# Shaping a nanobody against homeodomain-only protein

An arginine stands out at this site, its long, positively charged side chain carried on a loop near the target's N-terminus. The target is homeodomain-only protein from teleost fish, and the site spans that loop and nearby helices. The binder is a nanobody of 117 residues. All structures and binding outcomes here are model predictions, and none comes from an assay.

Target sequence: MSANGNAALGVRLTEDQVKVLEENFTKVSKHPDETTLMLIAAECGLSEEQTAVWFRMRNAQWRKAEGLPAELGSVKD

Starting nanobody: QVQLVESGGGLVQSGDSLRLSCTASGRDFSILALGWYRQAPGKRRELVADIGVLGGTTYADSVKGRFTISRDNTKDTVYLQMNSLKPEDTAVYYCNAQDIFTAKEYWGKGTQVTVSS

Here is the predicted structure of the unmutated complex.
Amino acid sequence: MSANGNAALGVRLTEDQVKVLEENFTKVSKHPDETTLMLIAAECGLSEEQTAVWFRMRNAQWRKAEGLPAELGSVKD
Amino acid sequence: QVQLVESGGGLVQSGDSLRLSCTASGRDFSILALGWYRQAPGKRRELVADIGVLGGTTYADSVKGRFTISRDNTKDTVYLQMNSLKPEDTAVYYCNAQDIFTAKEYWGKGTQVTVSS
């Protein structure tokens, strides 16, 4: 997690990157394990940290839409 | 829809400072990656500064050390503090936002910054 990774935590994303992220969120897991996160990050060309942040924020949004607590991120789907 | 409204541009002299503001409406500001771009006449629009949803920043080499981007999520506003302005900073400055869940981008109408020698 060196300087470039931290500087890009809220990175701009291409439509292709978002498509991969969203498909994994909806079709594979809302809480990917470390190995799955690594594979998604590699496919998107993102760091693991950037990918993890995206999933954390997307999960919070999904929980809000479902009436679940937005801040905990511990609910398994 | 996200609407972006810039303010704070104007005519200044070399060495002066300006602070640009951009207020967003229409969507949760916290999911927007934000940035400032500029376009001088006859040139391509170029990135000036970028700030991510978690506050990470990126700057064009030409403005490093002189410009500072920041965001205030309680006011739905992104700022560009421009110090030690030079005539080559003269441009229309545009606010840009990207929704990180859709990749959709939104642009402001721009604010003119003119730096005289």

Numbering runs sequentially along each chain, without an antibody scheme. Residues belong to the nanobody unless marked as the target's.

In the starting model, D50, N96, Q98 and the backbone of L34 meet target R12. In CDR2, V53 and L54 lie against target M57 and V53, respectively. In CDR3, I100 and F101 sit along the helix bearing target W54, while A103 rests on target E15 and V18. Each step is compared with the best design so far.

## Step 1: I31P and N96G

Q: What follows from I31P in CDR1 and N96G in CDR3?

A: Predicted affinity is about the same, and neither is kept. Proline, like isoleucine, only grazes target M57. Glycine gives up the hydrogen bond from N96 to target R12, and D50 loses its salt bridge to that arginine. Neither link appears indispensable here.

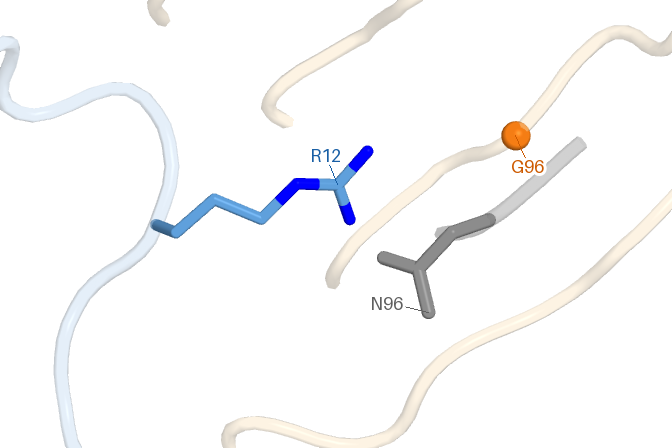
N96G beside target R12, with the old side chain in gray, the new in orange and target residues in blue. Dashes in these pictures mark polar contacts in a single prediction; the text goes by what most predictions agree on, which may be fewer bonds.

## Step 2: D50G and G52K

Q: How do D50G and G52K, both in CDR2, fare?

A: The calculation strongly disfavors the pair, so it is dropped. Previously D50 formed a salt bridge with target R12 and G52 brushed target G10; the variant has no reliable placement. Removing an acid and adding a lysine may suit the arginine's surroundings poorly, but the two effects cannot be separated.

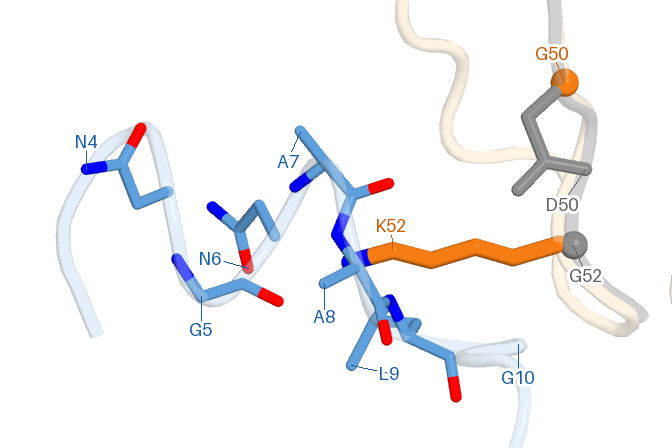
G52K and D50G, laid onto the earlier design's pose, near the target stretch from N4 to G10.

## Step 3: T57I

Q: What does T57I in CDR2 do?

A: It leaves predicted affinity essentially unchanged and is not adopted. Neither threonine nor isoleucine holds a lasting contact with the target, so the added hydrophobic surface probably has nothing to cover.

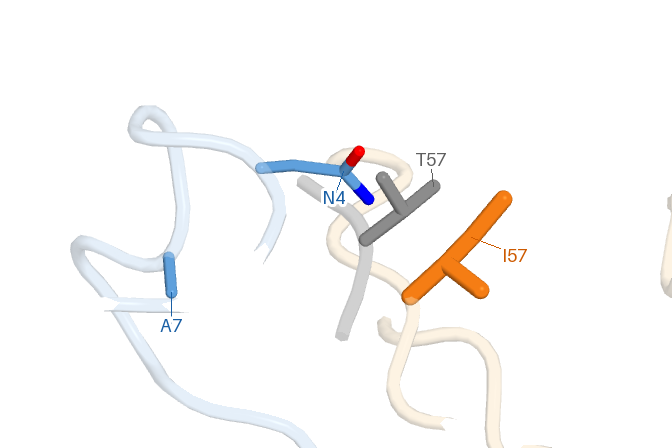
T57I with target N4 and A7.

## Step 4: G52A and T102I

Q: What happens with G52A in CDR2 and T102I in CDR3?

A: Predicted affinity decreases, and both are discarded. G52 had only skimmed target G10, and T102 target V18. Both substitutions add nonpolar bulk, but the model cannot place the variant with confidence, so the contacts offer no explanation.

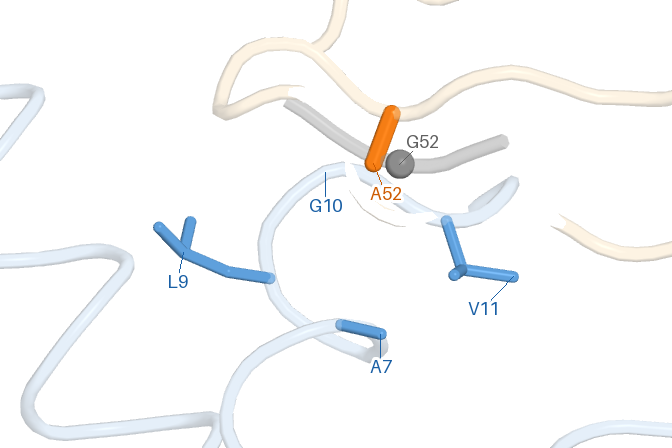
G52A near target A7, L9, G10 and V11.

## Step 5: A33D

Q: How does the calculation treat A33D in CDR1?

A: It shows no real preference, and alanine stays. Aspartate packs against target R12, which alanine only brushed, and E105 gains a salt bridge to the same residue. Acids suit an arginine, yet these extra contacts bring no computed benefit.

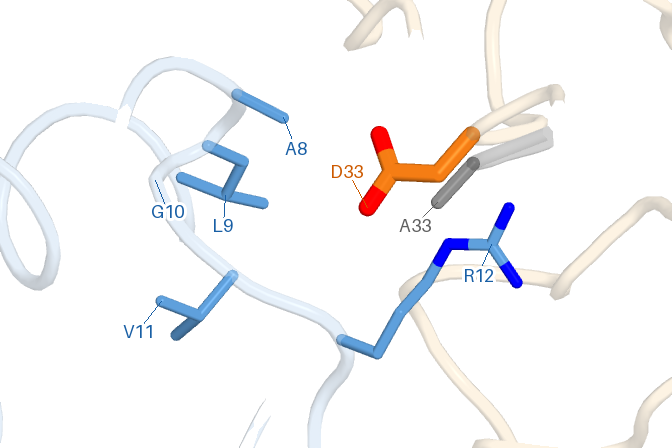
A33D beside the target loop from A8 to R12.

## Step 6: F101L

Q: What comes of F101L in CDR3?

A: Predicted affinity increases, and F101L joins the best design so far. Leucine lies against target W54, M57, R58 and Q61, just as phenylalanine did. Elsewhere, A33 settles against target R12 while I100 loses its packing with target M57. The smaller hydrophobic side chain may fit this helix face more comfortably, though the contacts alone do not show why.

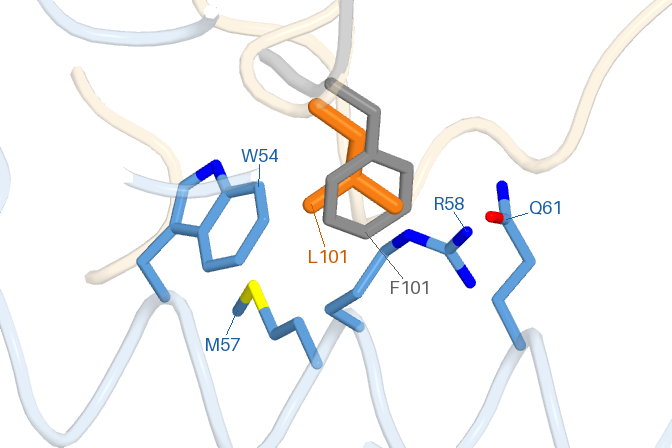
F101L among target W54, M57, R58 and Q61.

## Step 7: S30E and L101Q

Q: Where do S30E in CDR1 and L101Q in CDR3 lead?

A: To a large decrease in predicted affinity, so neither is retained. Glutamine keeps contact with target R58 and Q61 but lets go of target W54 and M57. Position 30 still only grazes target M57, and D28 gains a salt bridge to target K64. A polar amide replacing leucine on a hydrophobic patch is the likelier cause, although S30E may contribute.

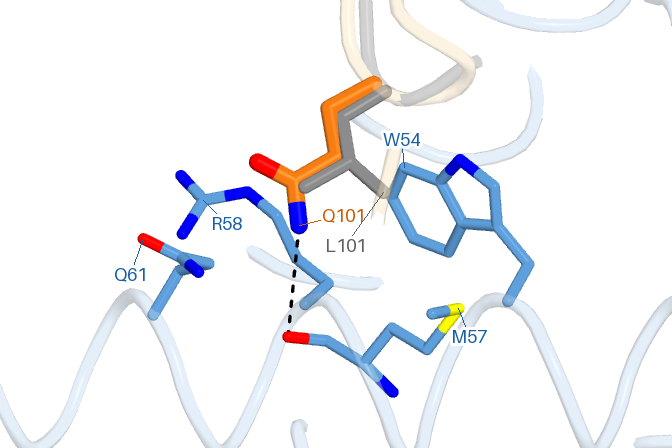
L101Q with target W54, M57, R58 and Q61.

## Step 8: D50Q and A103T

Q: What is the effect of D50Q in CDR2 with A103T in CDR3?

A: This variant is heavily disfavored by the calculation and set aside. Neutral glutamine loses the salt bridge to target R12, only brushing that residue and target V11. Threonine retains alanine's contacts with target E15 and V18 and extends to target L13 and T14. Lost charge, crowding by the branched threonine, or both could be responsible.

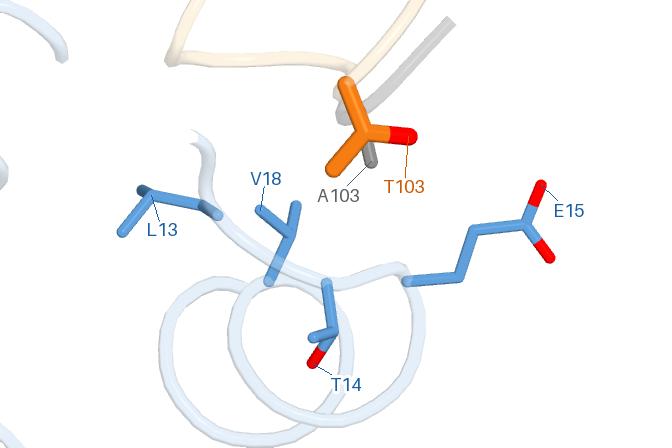
A103T beside target L13, T14, E15 and V18.

## Step 9: S30K and L34F

Q: What do S30K and L34F do in CDR1?

A: Predicted affinity holds roughly level, and the best design so far stands. Before and after, position 30 has only glancing contact with target M57, and position 34 with target R12. A33 stops packing against that arginine. Neither larger side chain seems to find a partner.

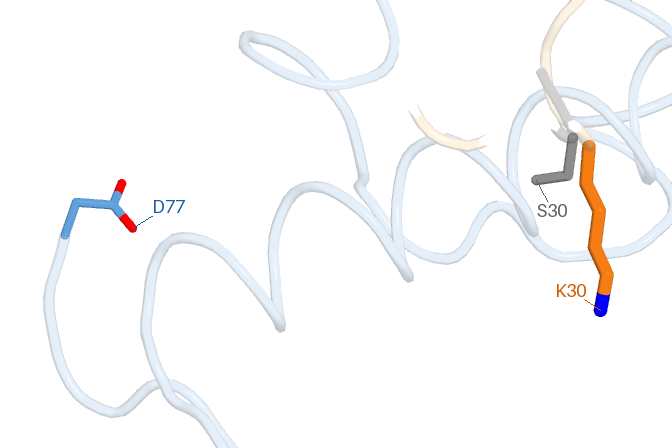
S30K with target D77.

## Step 10: A33Y and Q98V

Q: How do A33Y in CDR1 and Q98V in CDR3 turn out?

A: Predicted affinity decreases sharply, and the pair is rejected. A33 and Q98 both lay against target R12, and Q98 also hydrogen-bonded to the backbone of target L13. The variant has no dependable pose. Valine's side chain cannot make that bond, and tyrosine needs far more room than alanine, so either could be the cause.

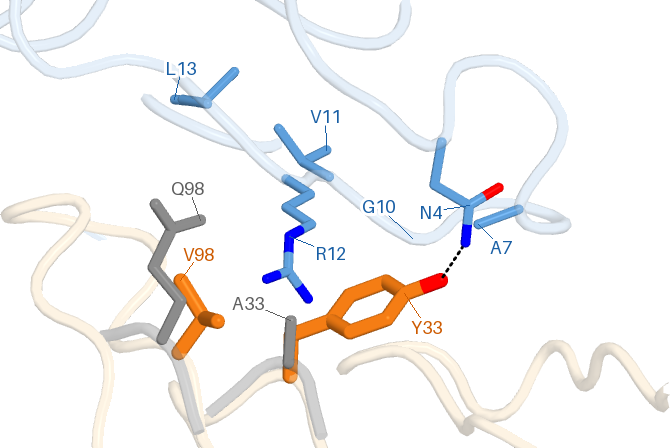
A33Y and Q98V with target N4, A7, G10, V11, R12 and L13.

## Step 11: L54F and Y59N

Q: What results from L54F and Y59N in CDR2?

A: The calculation is largely indifferent, and neither is carried forward. Leucine touched target L9 and V53, while phenylalanine keeps only the latter. Position 59 has no persistent contact in either form. A larger hydrophobic group at 54 seems to offer little in this pairing.

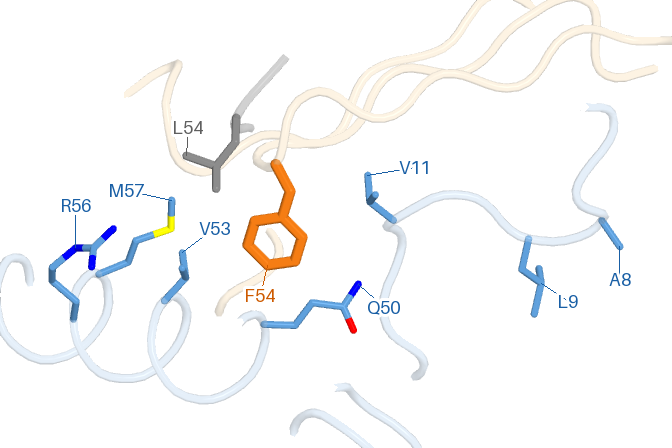
L54F with target A8, L9, V11, Q50, V53, R56 and M57.

## Step 12: S30K and D50Q

Q: What happens when S30K in CDR1 accompanies D50Q in CDR2?

A: The combination is disfavored by the calculation and dropped. Position 30 stays marginal to target M57. Glutamine again forfeits the salt bridge to target R12, and A33 loses its packing there. Since S30K was tolerated in step 9, D50Q is the likelier cause, though step 1 suggests the salt bridge is not the whole explanation.

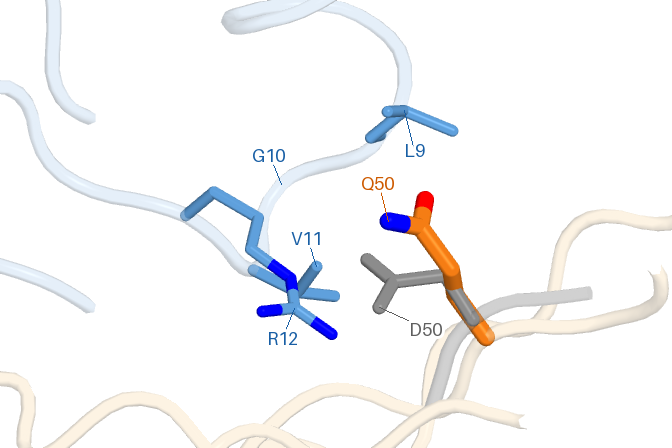
D50Q near target L9, G10, V11 and R12.

## Step 13: V53M

Q: How does V53M in the nanobody's CDR2 perform?

A: Predicted affinity hardly moves, so valine remains. The longer, flexible methionine keeps the contact with target M57 and also reaches target V53. This hydrophobic spot appears to accept either side chain without rewarding the extra reach.

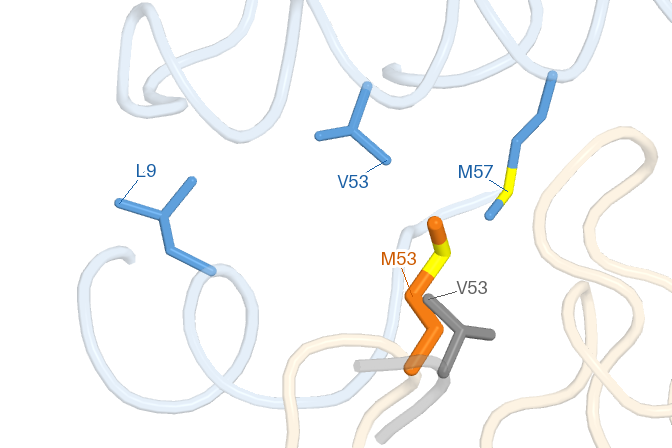
Nanobody V53M with target L9, V53 and M57.

## Step 14: I31W and G35Y

Q: What do I31W and G35Y bring to CDR1?

A: The calculation favors the pair, and both enter the best design so far. Isoleucine only skimmed target M57, whereas tryptophan packs against target Q61. Tyrosine lies against target R12, which glycine hardly reached.

The arginine's partners also change: framework Y37 gains a hydrogen bond and E105 a salt bridge, while A33's packing and D50's salt bridge disappear. D28 pairs with target K64. Aromatic rings suit an arginine's flat, charged end and may fill empty space here, but neither substitution can be credited alone.

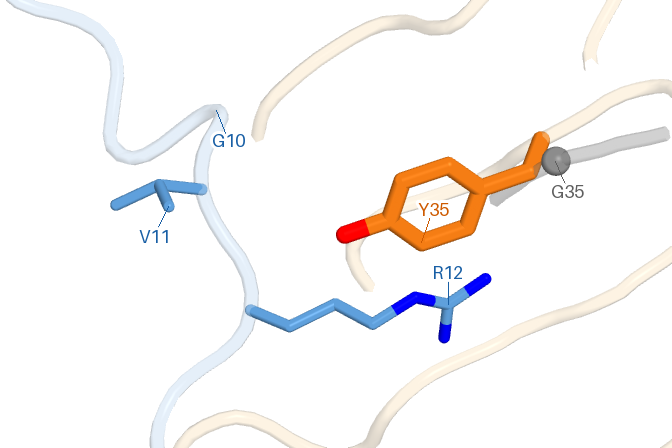
G35Y beside target G10, V11 and R12.

## Step 15: Y35Q and A103V

Q: What follows from Y35Q in CDR1 and A103V in CDR3?

A: There is a steep decrease in predicted affinity, and both are discarded. Y35 had packed against target R12, and A103 against target E15 and V18; now no trustworthy pose emerges. Losing the ring may matter, as may a branched side chain at 103, which also featured in step 8.

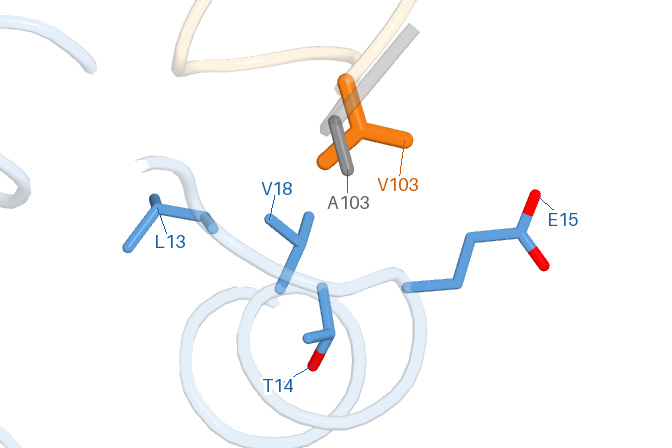
A103V near target L13, T14, E15 and V18.

## Step 16: N96Y

Q: What does N96Y do in CDR3?

A: Predicted affinity decreases, so asparagine stays. Tyrosine preserves the hydrogen bond to target R12 and adds packing against it, but L54 loses contact with target A8, and I100 with target L9. Since glycine was tolerated here in step 1, the trouble may be bulk that displaces the target's loop.

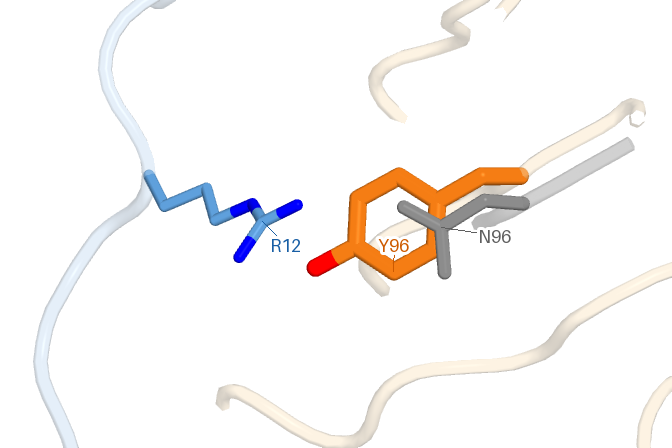
N96Y beside target R12.

## Step 17: L54E

Q: How does L54E in CDR2 fare?

A: It is favored by the calculation and becomes part of the best design so far. Leucine touched target A8 and V53. Glutamate leaves the first, keeps the second, and adds packing with target M57 and a salt bridge to target R56. I100 also gains packing against target W54. Glutamate probably suits this spot because its carbon chain covers hydrophobic surface while its tip offers a charge that leucine and phenylalanine lack.

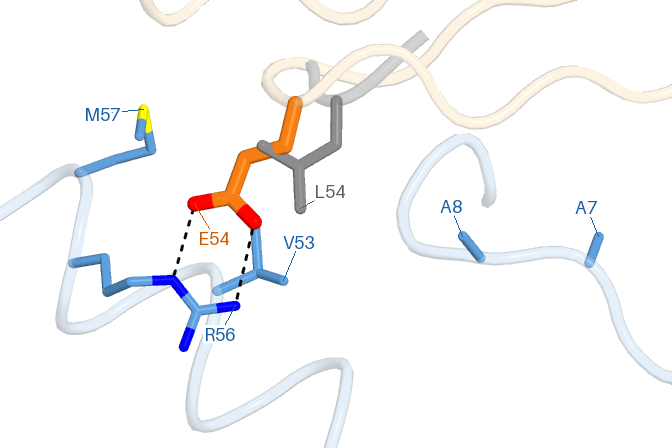
L54E with target A7, A8, V53, R56 and M57.

## Step 18: G52L and T58N

Q: What comes of G52L and T58N in CDR2?

A: Predicted affinity is much as before, and neither is adopted. Glycine brushed target L9 and G10, while leucine makes no stable contact. Asparagine packs against target A8 and L9, where threonine only skimmed target A7. Position 52 can evidently take a larger residue in this setting, so size alone cannot explain steps 2 and 4.

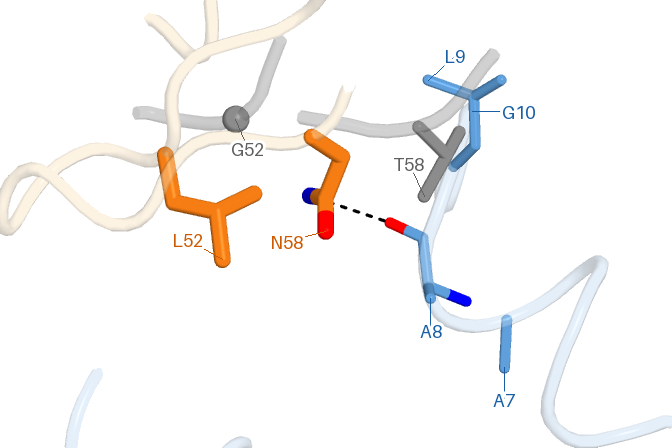
T58N and G52L near target A7, A8, L9 and G10.

## The resulting design

The best design overall comes from step 17 and carries I31W, G35Y, L54E and F101L. The calculation favors it over the start by a wide margin, and its interface is predicted with confidence.

Final nanobody: QVQLVESGGGLVQSGDSLRLSCTASGRDFSWLALYWYRQAPGKRRELVADIGVEGGTTYADSVKGRFTISRDNTKDTVYLQMNSLKPEDTAVYYCNAQDILTAKEYWGKGTQVTVSS

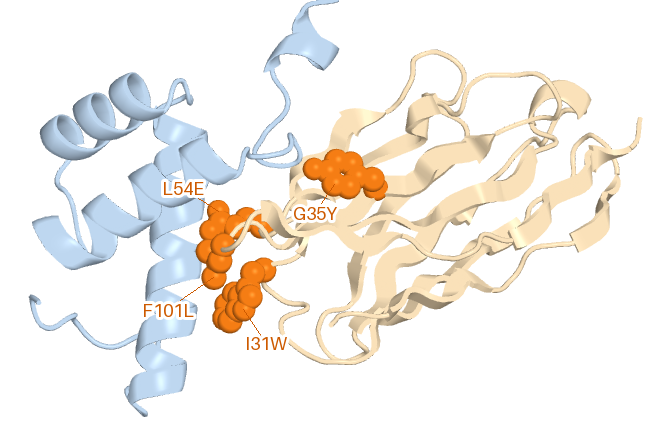
The whole final complex, with the target in pale blue, the nanobody in pale orange and side chains that differ from the start as orange spheres.

## What this target wants from a binder

Around target R12, the predictions favor a mix of aromatic, polar and acidic side chains. Y35 packs against it and hydrogen-bonds to the backbone of target G10. Y37 and N96 hydrogen-bond to the arginine, E105 supplies a salt bridge, and Q98 packs against it while bonding to the backbone of target L13.

Along the helix bearing target W54 and M57, they favor hydrophobic cover from I100, V53 and L101, with leucine preferred to phenylalanine at 101. W31, which arrived together with Y35, covers target M57, A60 and Q61. Position 54 does best with glutamate, which reaches target R56.

The predictions disfavor tyrosine at 96. With less certainty, because these substitutions came in pairs, they argue against replacing D50, Y35 or Q98, making 101 polar, or putting a branched residue at 103, where alanine rests on target E15. Extra contacts alone often bring no predicted gain.